Designing a nanobody against an HTH hxlR-type domain-containing protein

The target is an HTH hxlR-type domain-containing protein from Bacteroidota.

Target sequence: MENQDLKSEKKFKEYFNLANSSRNFSCPVRDVVAHVSDKWSLLVVYALAGDGTLRFNELKSKIGDVSQRMLTVTVRKLEQDGLVKRTIYPEVPPRVEYQLTSLGMELLNKLVPLIDWAQENSNLIISSRKKAAK

Starting nanobody, numbered sequentially: QVQLVESGGGLVQPGRSLRLSCAASGYTIRLLAMAWYRQAPGKQRELVASITNRGSTDYADSVKGRFTISRDNGKNTVYLQMNSLKPEDTAVYYCNVRNTDYWGQGTQVTVSS

Folding the sequences together gives this model.
Amino acid sequence: MENQDLKSEKKFKEYFNLANSSRNFSCPVRDVVAHVSDKWSLLVVYALAGDGTLRFNELKSKIGDVSQRMLTVTVRKLEQDGLVKRTIYPEVPPRVEYQLTSLGMELLNKLVPLIDWAQENSNLIISSRKKAAK
Amino acid sequence: QVQLVESGGGLVQPGRSLRLSCAASGYTIRLLAMAWYRQAPGKQRELVASITNRGSTDYADSVKGRFTISRDNGKNTVYLQMNSLKPEDTAVYYCNVRNTDYWGQGTQVTVSS
């Protein structure tokens, strides 16, 4: 008798609706996951968690290889989703700072196991990738 | 949710030391910037010390050289070592996930002869 974790398998199918695509056009779980799981969104969340509050150029420097345009799009998206808070201080020129919201901190907490897995397996995964490249 | 529990406060004489602990639960602090704040009677809460996820620290001028913030991610705990305590350090001390509304309930430190 295969008594695997049937709850996990059923939950996964429910979240992603792999068998019934017509009802899933408005599935909020798929929309949210897709919207926040890109490389730049995750790196912004990570950087703000680690330093607390950063200005745009500080954030860009912490991430490294992101363009200004891509970072602008990313922080705007995260702000619209309620994961990042943008604060403007009325100085000359205006000082703009970014920080995680409570919801952004909760997202980070759910990412910790994934980050740990990646750290533990990075050498294995990178070695496999190099072997396949030629 | 994050829960932060401070401990280690008490009544001490000037010139003595205390070590505060902040134990976090429901959340790993390993990736987070953490801070200690304090609030004396009749005053606003002020930043005392902060530490980034990588261990970089910053201190208020009034405590620089006397206080040391540290973290032990394996114990999910942040510490504040307070040396050479002065009556002016008397306050409730709060642990905080930096720049968030996640606060502990505080621990009282009283420095008096």

All structures and changes in binding described here come from computation, not measurement.

Does the L31R/V97F variant show enhanced affinity over the starting nanobody? No, predicted affinity is greatly diminished, and no reliable complex emerges. Binder L31, in CDR1, rests against target Y46 and L108, while V97, in CDR3, only grazes target M105. Arginine's charge may suit that hydrophobic patch poorly, or phenylalanine may crowd CDR3.

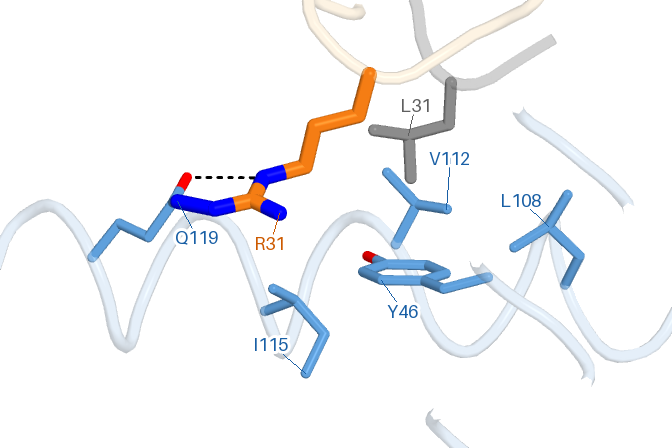
L31R near target Y46 and L108, with the old side chain gray, the new one orange and target residues blue. Throughout, dashed lines are the polar contacts of just the one model drawn; the text follows the consensus of the predictions, so the two can differ.

Is R30K/R98H a poorer binder than the starting design, still the current lead? No, it is predicted to be about equivalent, and is not kept. In CDR1, K30 preserves arginine's salt bridge to target D116. In CDR3, H98 loosens the contact with target G52, while binder L31 gains one with target V112.

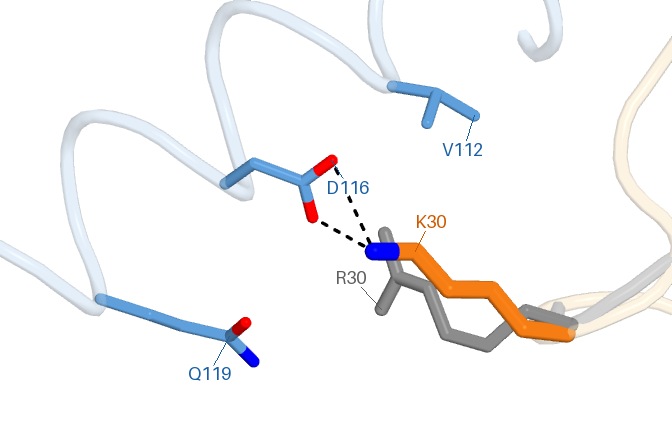
R30K beside target V112, D116 and Q119.

How would you describe the impact of G26L/N99Y on binding? Strongly negative, most likely, with no dependable pose. Binder N99, in CDR3, hydrogen-bonds to target T53 and Q99, and tyrosine may be too large there. Replacing G26, which brushes target N109, could also restrict CDR1.

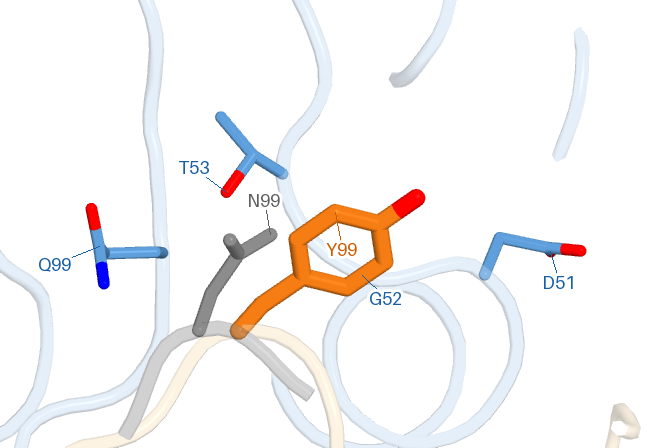
N99Y beside target T53 and Q99.

Would L31D/L32W hurt how this binder sticks to the target? Yes, it is predicted to hurt badly, leaving no convincing complex. The two CDR1 leucines cover target Y46, L108 and M105. Burying aspartate there is probably costly, and tryptophan may not fit.

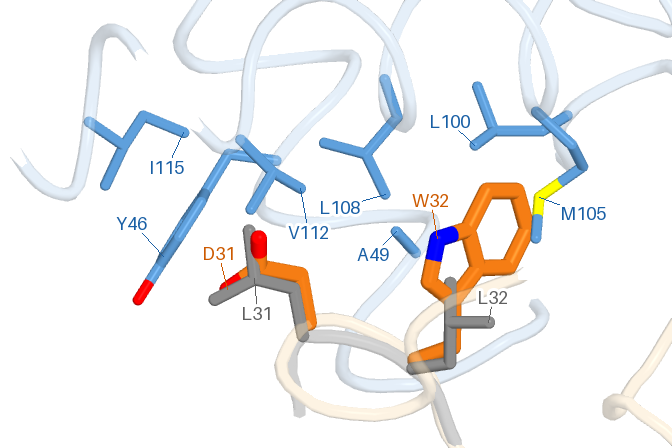
L31D/L32W laid onto the current lead's pose, near target Y46, M105 and L108.

Does Y27E/L31M enhance affinity? No, computed affinity falls sharply, and the pose becomes uncertain. Binder Y27 lies against target M105 and N109 and hydrogen-bonds to the former's backbone. Trading its ring for a charge seems more disruptive than swapping leucine for methionine, but this round cannot separate them.

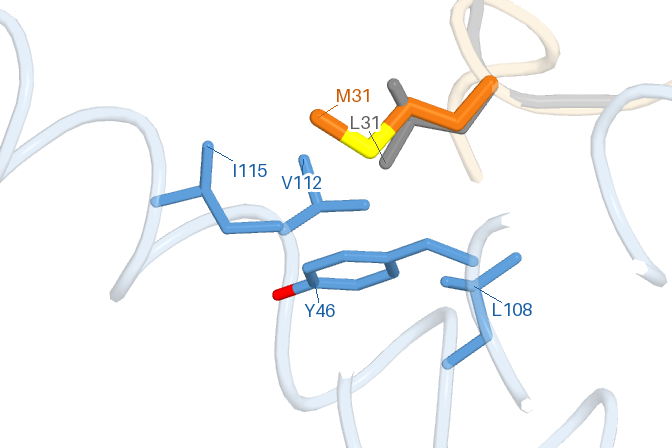
L31M beside target Y46 and L108.

Is N53S/T100G a poorer binder than the current lead? No, it is predicted to be better, and becomes the lead. In CDR2, S53 keeps the backbone hydrogen bond with target G50. In CDR3, G100 largely releases target M105. Binder L32 shifts from target M105 to A49 and L108, and the binder's G26 backbone bonds to target N109. Smaller side chains may let the loops settle more comfortably.

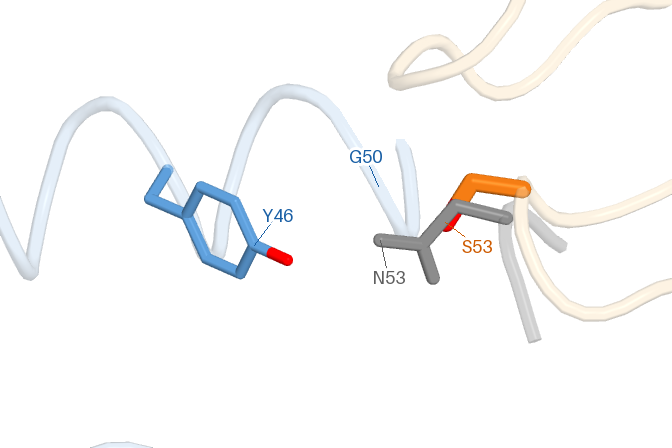
N53S beside target Y46 and G50.

What impact does L31Y/N99A have on binding? A positive one, most likely, and both replacements are kept. Like leucine, binder Y31 touches target Y46, but it trades L108 for V112 and I115 and hydrogen-bonds to D116 and Q119. Tyrosine seems suited to this hydrophobic helix face with its polar rim. Binder A99 exchanges asparagine's hydrogen bonds for contact with target L100 and M105, while binder G100 gains a backbone bond with target L100.

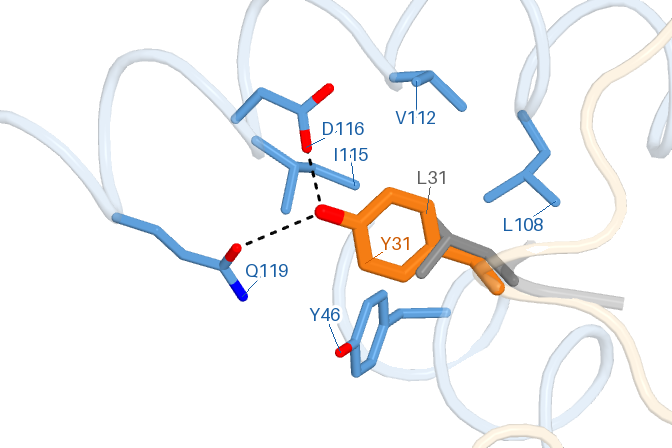
L31Y among target Y46, V112, I115, D116 and Q119.

Would G26Q/R30K hurt binding? No, it should actually help, and the pair is carried forward. Binder G26 only skims target N109, and Q26 finds no lasting partner. K30 retains the salt bridge to target D116. These contacts do not explain the gain.

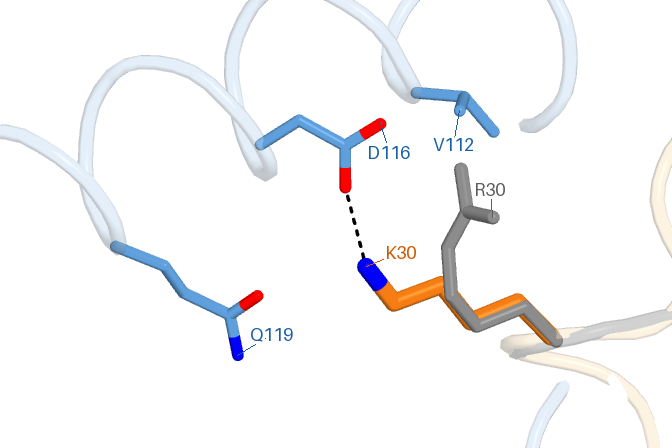
R30K near target V112, D116 and Q119.

Does L32I/R98S show enhanced affinity over the current lead? Yes, modelled affinity is enhanced, making this the new lead. Binder I32 covers target M105 and L108 as leucine does. S98 gives up arginine's contact with target G52 but still bonds through its backbone to target Q99, and binder Y27 now reaches target E106. Either replacement may subtly improve the fit.

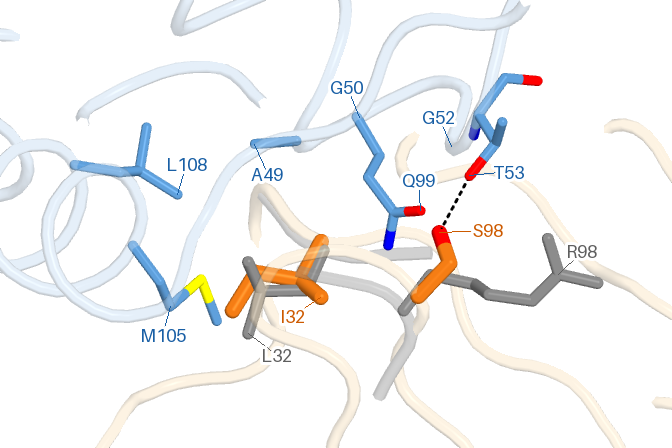
L32I/R98S with target G52, Q99, M105 and L108.

Is T52W/D101S a poorer binder? Yes, far poorer by prediction, with no trustworthy pose. Binder T52, in CDR2, sits lightly against target G50 and D51, where tryptophan may lack room. D101 hardly meets target Q99, but might help shape CDR3.

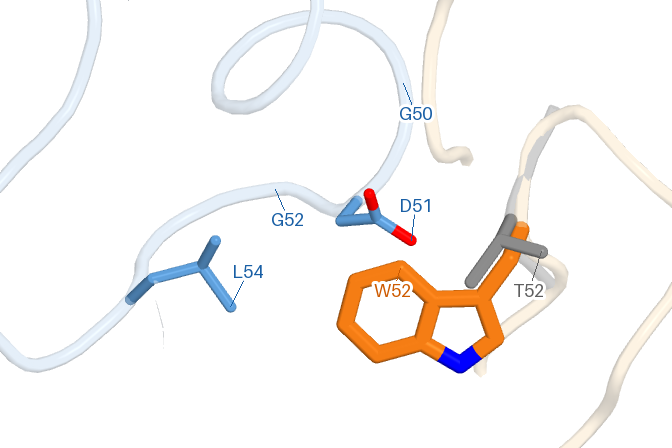
T52W laid onto the current lead's pose, near target G50, D51 and G52.

How does V97P/D101F affect binding? Very negatively, most likely. Binder F101 adds contacts with target T101, S102 and M105, while P97, like valine, just grazes M105. However, binder Y27 loses target M105 and E106, and S98 loses its bond to target Q99. Proline may distort CDR3, or the new ring may displace the loops.

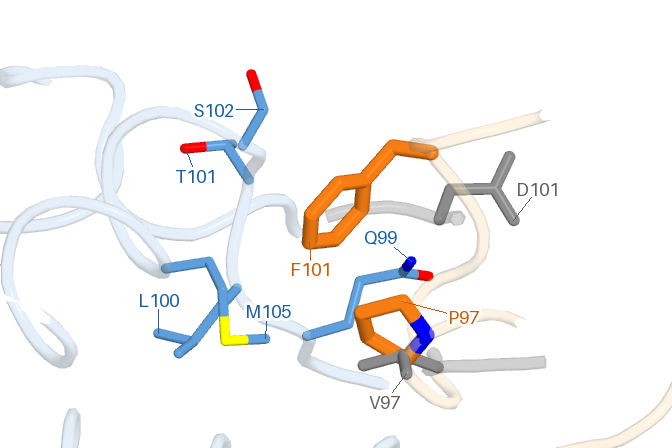
V97P/D101F near target T101, S102 and M105.

Would I32F/A99N weaken the nanobody's hold? Yes, it is predicted to. Binder F32 extends beyond target M105 and L108 to A49 and N109, and N99 leaves target L100 for T53 and Q99. Although other contacts form too, binder Y27 again loses target M105 and E106, suggesting that added bulk comes at a neighbor's expense.

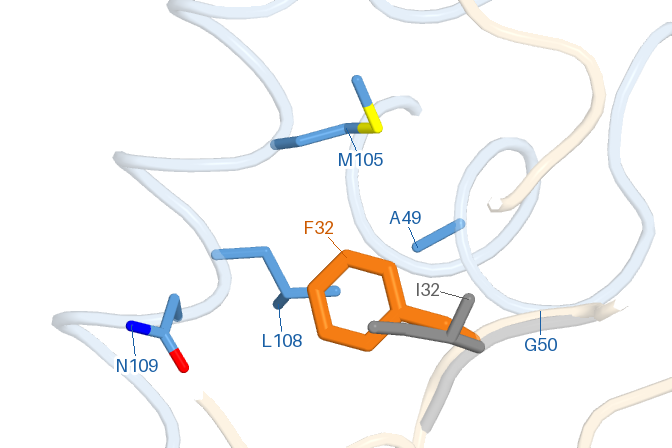
I32F among target A49, M105, L108 and N109.

Does K30Q/S98A enhance affinity? No, expected affinity is diminished. Neutral Q30 cannot keep lysine's salt bridge to target D116. The backbone bonds from binder positions 98 and 100 to target Q99 and L100 also disappear, so serine may help hold CDR3 along that strand.

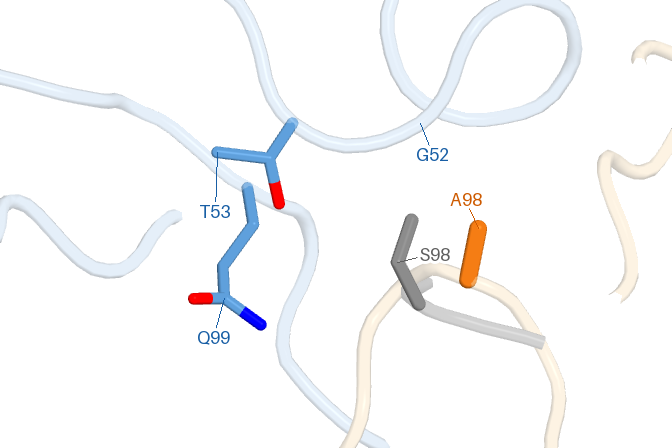
S98A beside target G52, T53 and Q99.

Is I32L/G100T a poorer binder than the current lead? Yes, restoring these starting residues gives a poorer predicted binder. L32 still covers target M105 and L108, but T100 lacks glycine's backbone bond with target L100, and S98 loses its bond to target Q99. Glycine may allow a closer approach to the strand.

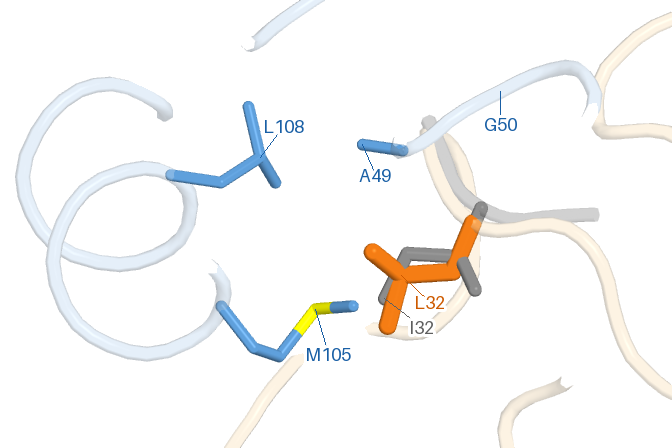
I32L beside target M105 and L108.

How would you describe the impact of T28N/A33G? Strongly negative, most likely. In CDR1, N28 keeps threonine's contact with target V112 and adds a backbone bond to N109. Binder G33 still bonds to target A49 but loses alanine's contact with D51, and CDR3's backbone bonds to target Q99 and L100 vanish. Removing the methyl group may leave CDR1 too flexible, though N28 could also contribute.

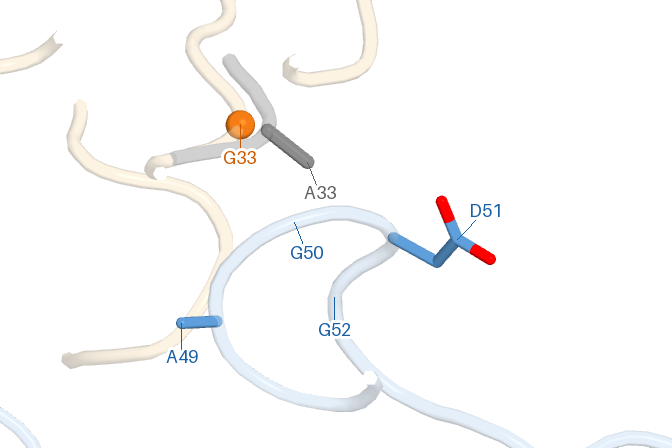
A33G near target A49 and D51.

Would I32D/D101E hurt binding? Yes, the predicted harm is severe, and no credible complex forms. Aspartate puts a charge where binder I32 meets the target's nonpolar M105 and L108. That seems a likelier cause than lengthening binder D101, which scarcely reaches target Q99.

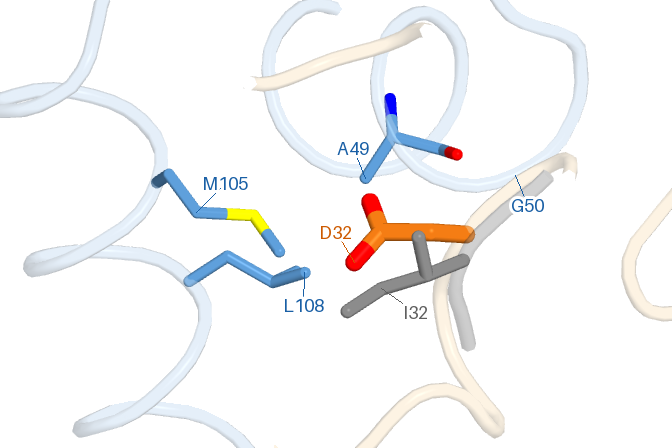
I32D laid onto the current lead's pose, near target M105 and L108.

Does A33Q/S98L show enhanced affinity? No, computed affinity is diminished. Binder Q33 keeps alanine's contacts and adds a hydrogen bond to the backbone of target G52. Yet L98 lacks serine's bond to target Q99, and G100 loses its bond with target L100, which may outweigh the addition.

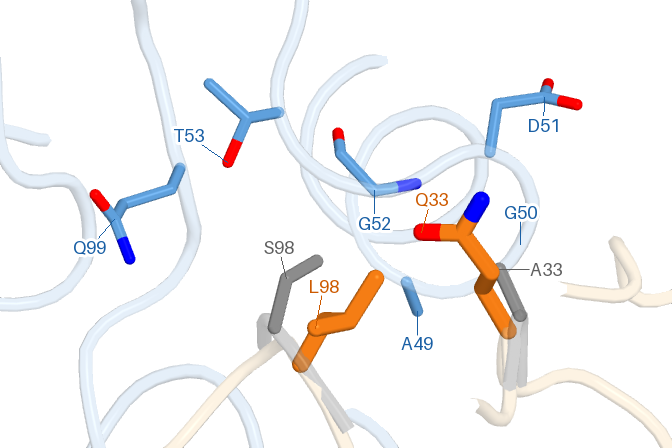
A33Q/S98L with target A49, D51, G52 and Q99.

Is T28K/S98R a poorer binder? Yes, it is predicted to be poorer. Binder K28 stays on target V112 and takes over the salt bridge to D116, while binder K30 turns to target Q119. R98 regains target G52, but binder Y27 loses target E106. The lysines appear to compete for one acidic partner.

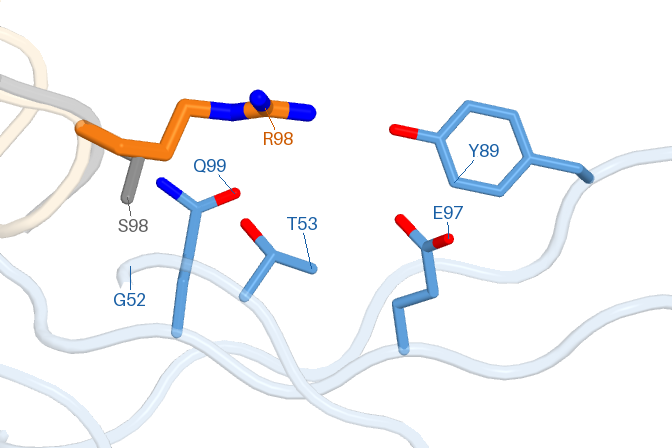
S98R near target G52, T53 and Q99.

The best design carries G26Q/R30K/L31Y/L32I/N53S/R98S/N99A/T100G and is predicted to bind far better than the start, with a confidently modelled interface.

Its sequence: QVQLVESGGGLVQPGRSLRLSCAASQYTIKYIAMAWYRQAPGKQRELVASITSRGSTDYADSVKGRFTISRDNGKNTVYLQMNSLKPEDTAVYYCNVSAGDYWGQGTQVTVSS

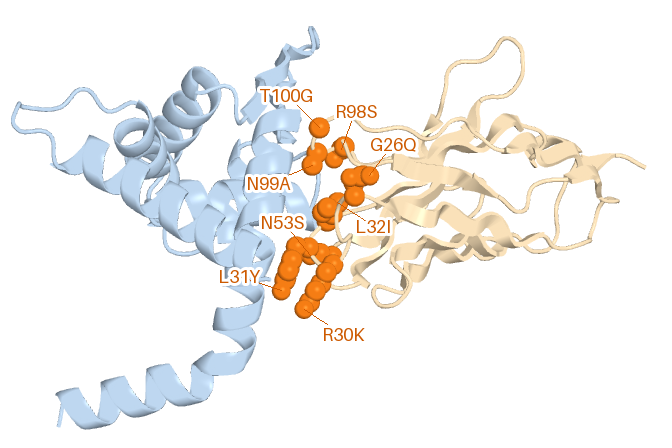
The final complex, with the target pale blue, the binder pale orange and side chains that differ from the start as orange spheres.

The predictions favor an interface carried by CDR1. Binder Y27 and the aliphatic I32 cover the target helix around M105, T28 meets target V112, and a positive side chain at 30 pairs with target D116. Tyrosine at 31 combines hydrophobic contact with hydrogen bonds to target D116 and Q119. Elsewhere, small residues are favored: binder A33 and S53 make backbone bonds with target A49 and G50, and binder S98, A99 and G100 lie along the target strand at Q99 and L100.

Because the replacements come in pairs, individual causes remain inferences. Still, the predictions argue against charges at binder positions 27, 31 and 32, a competing lysine at 28, glycine at 33, proline at 97, and extra bulk at 32, 52 or 97 to 101. They also disfavor new contacts that cost CDR3 its backbone hydrogen bonds to the target.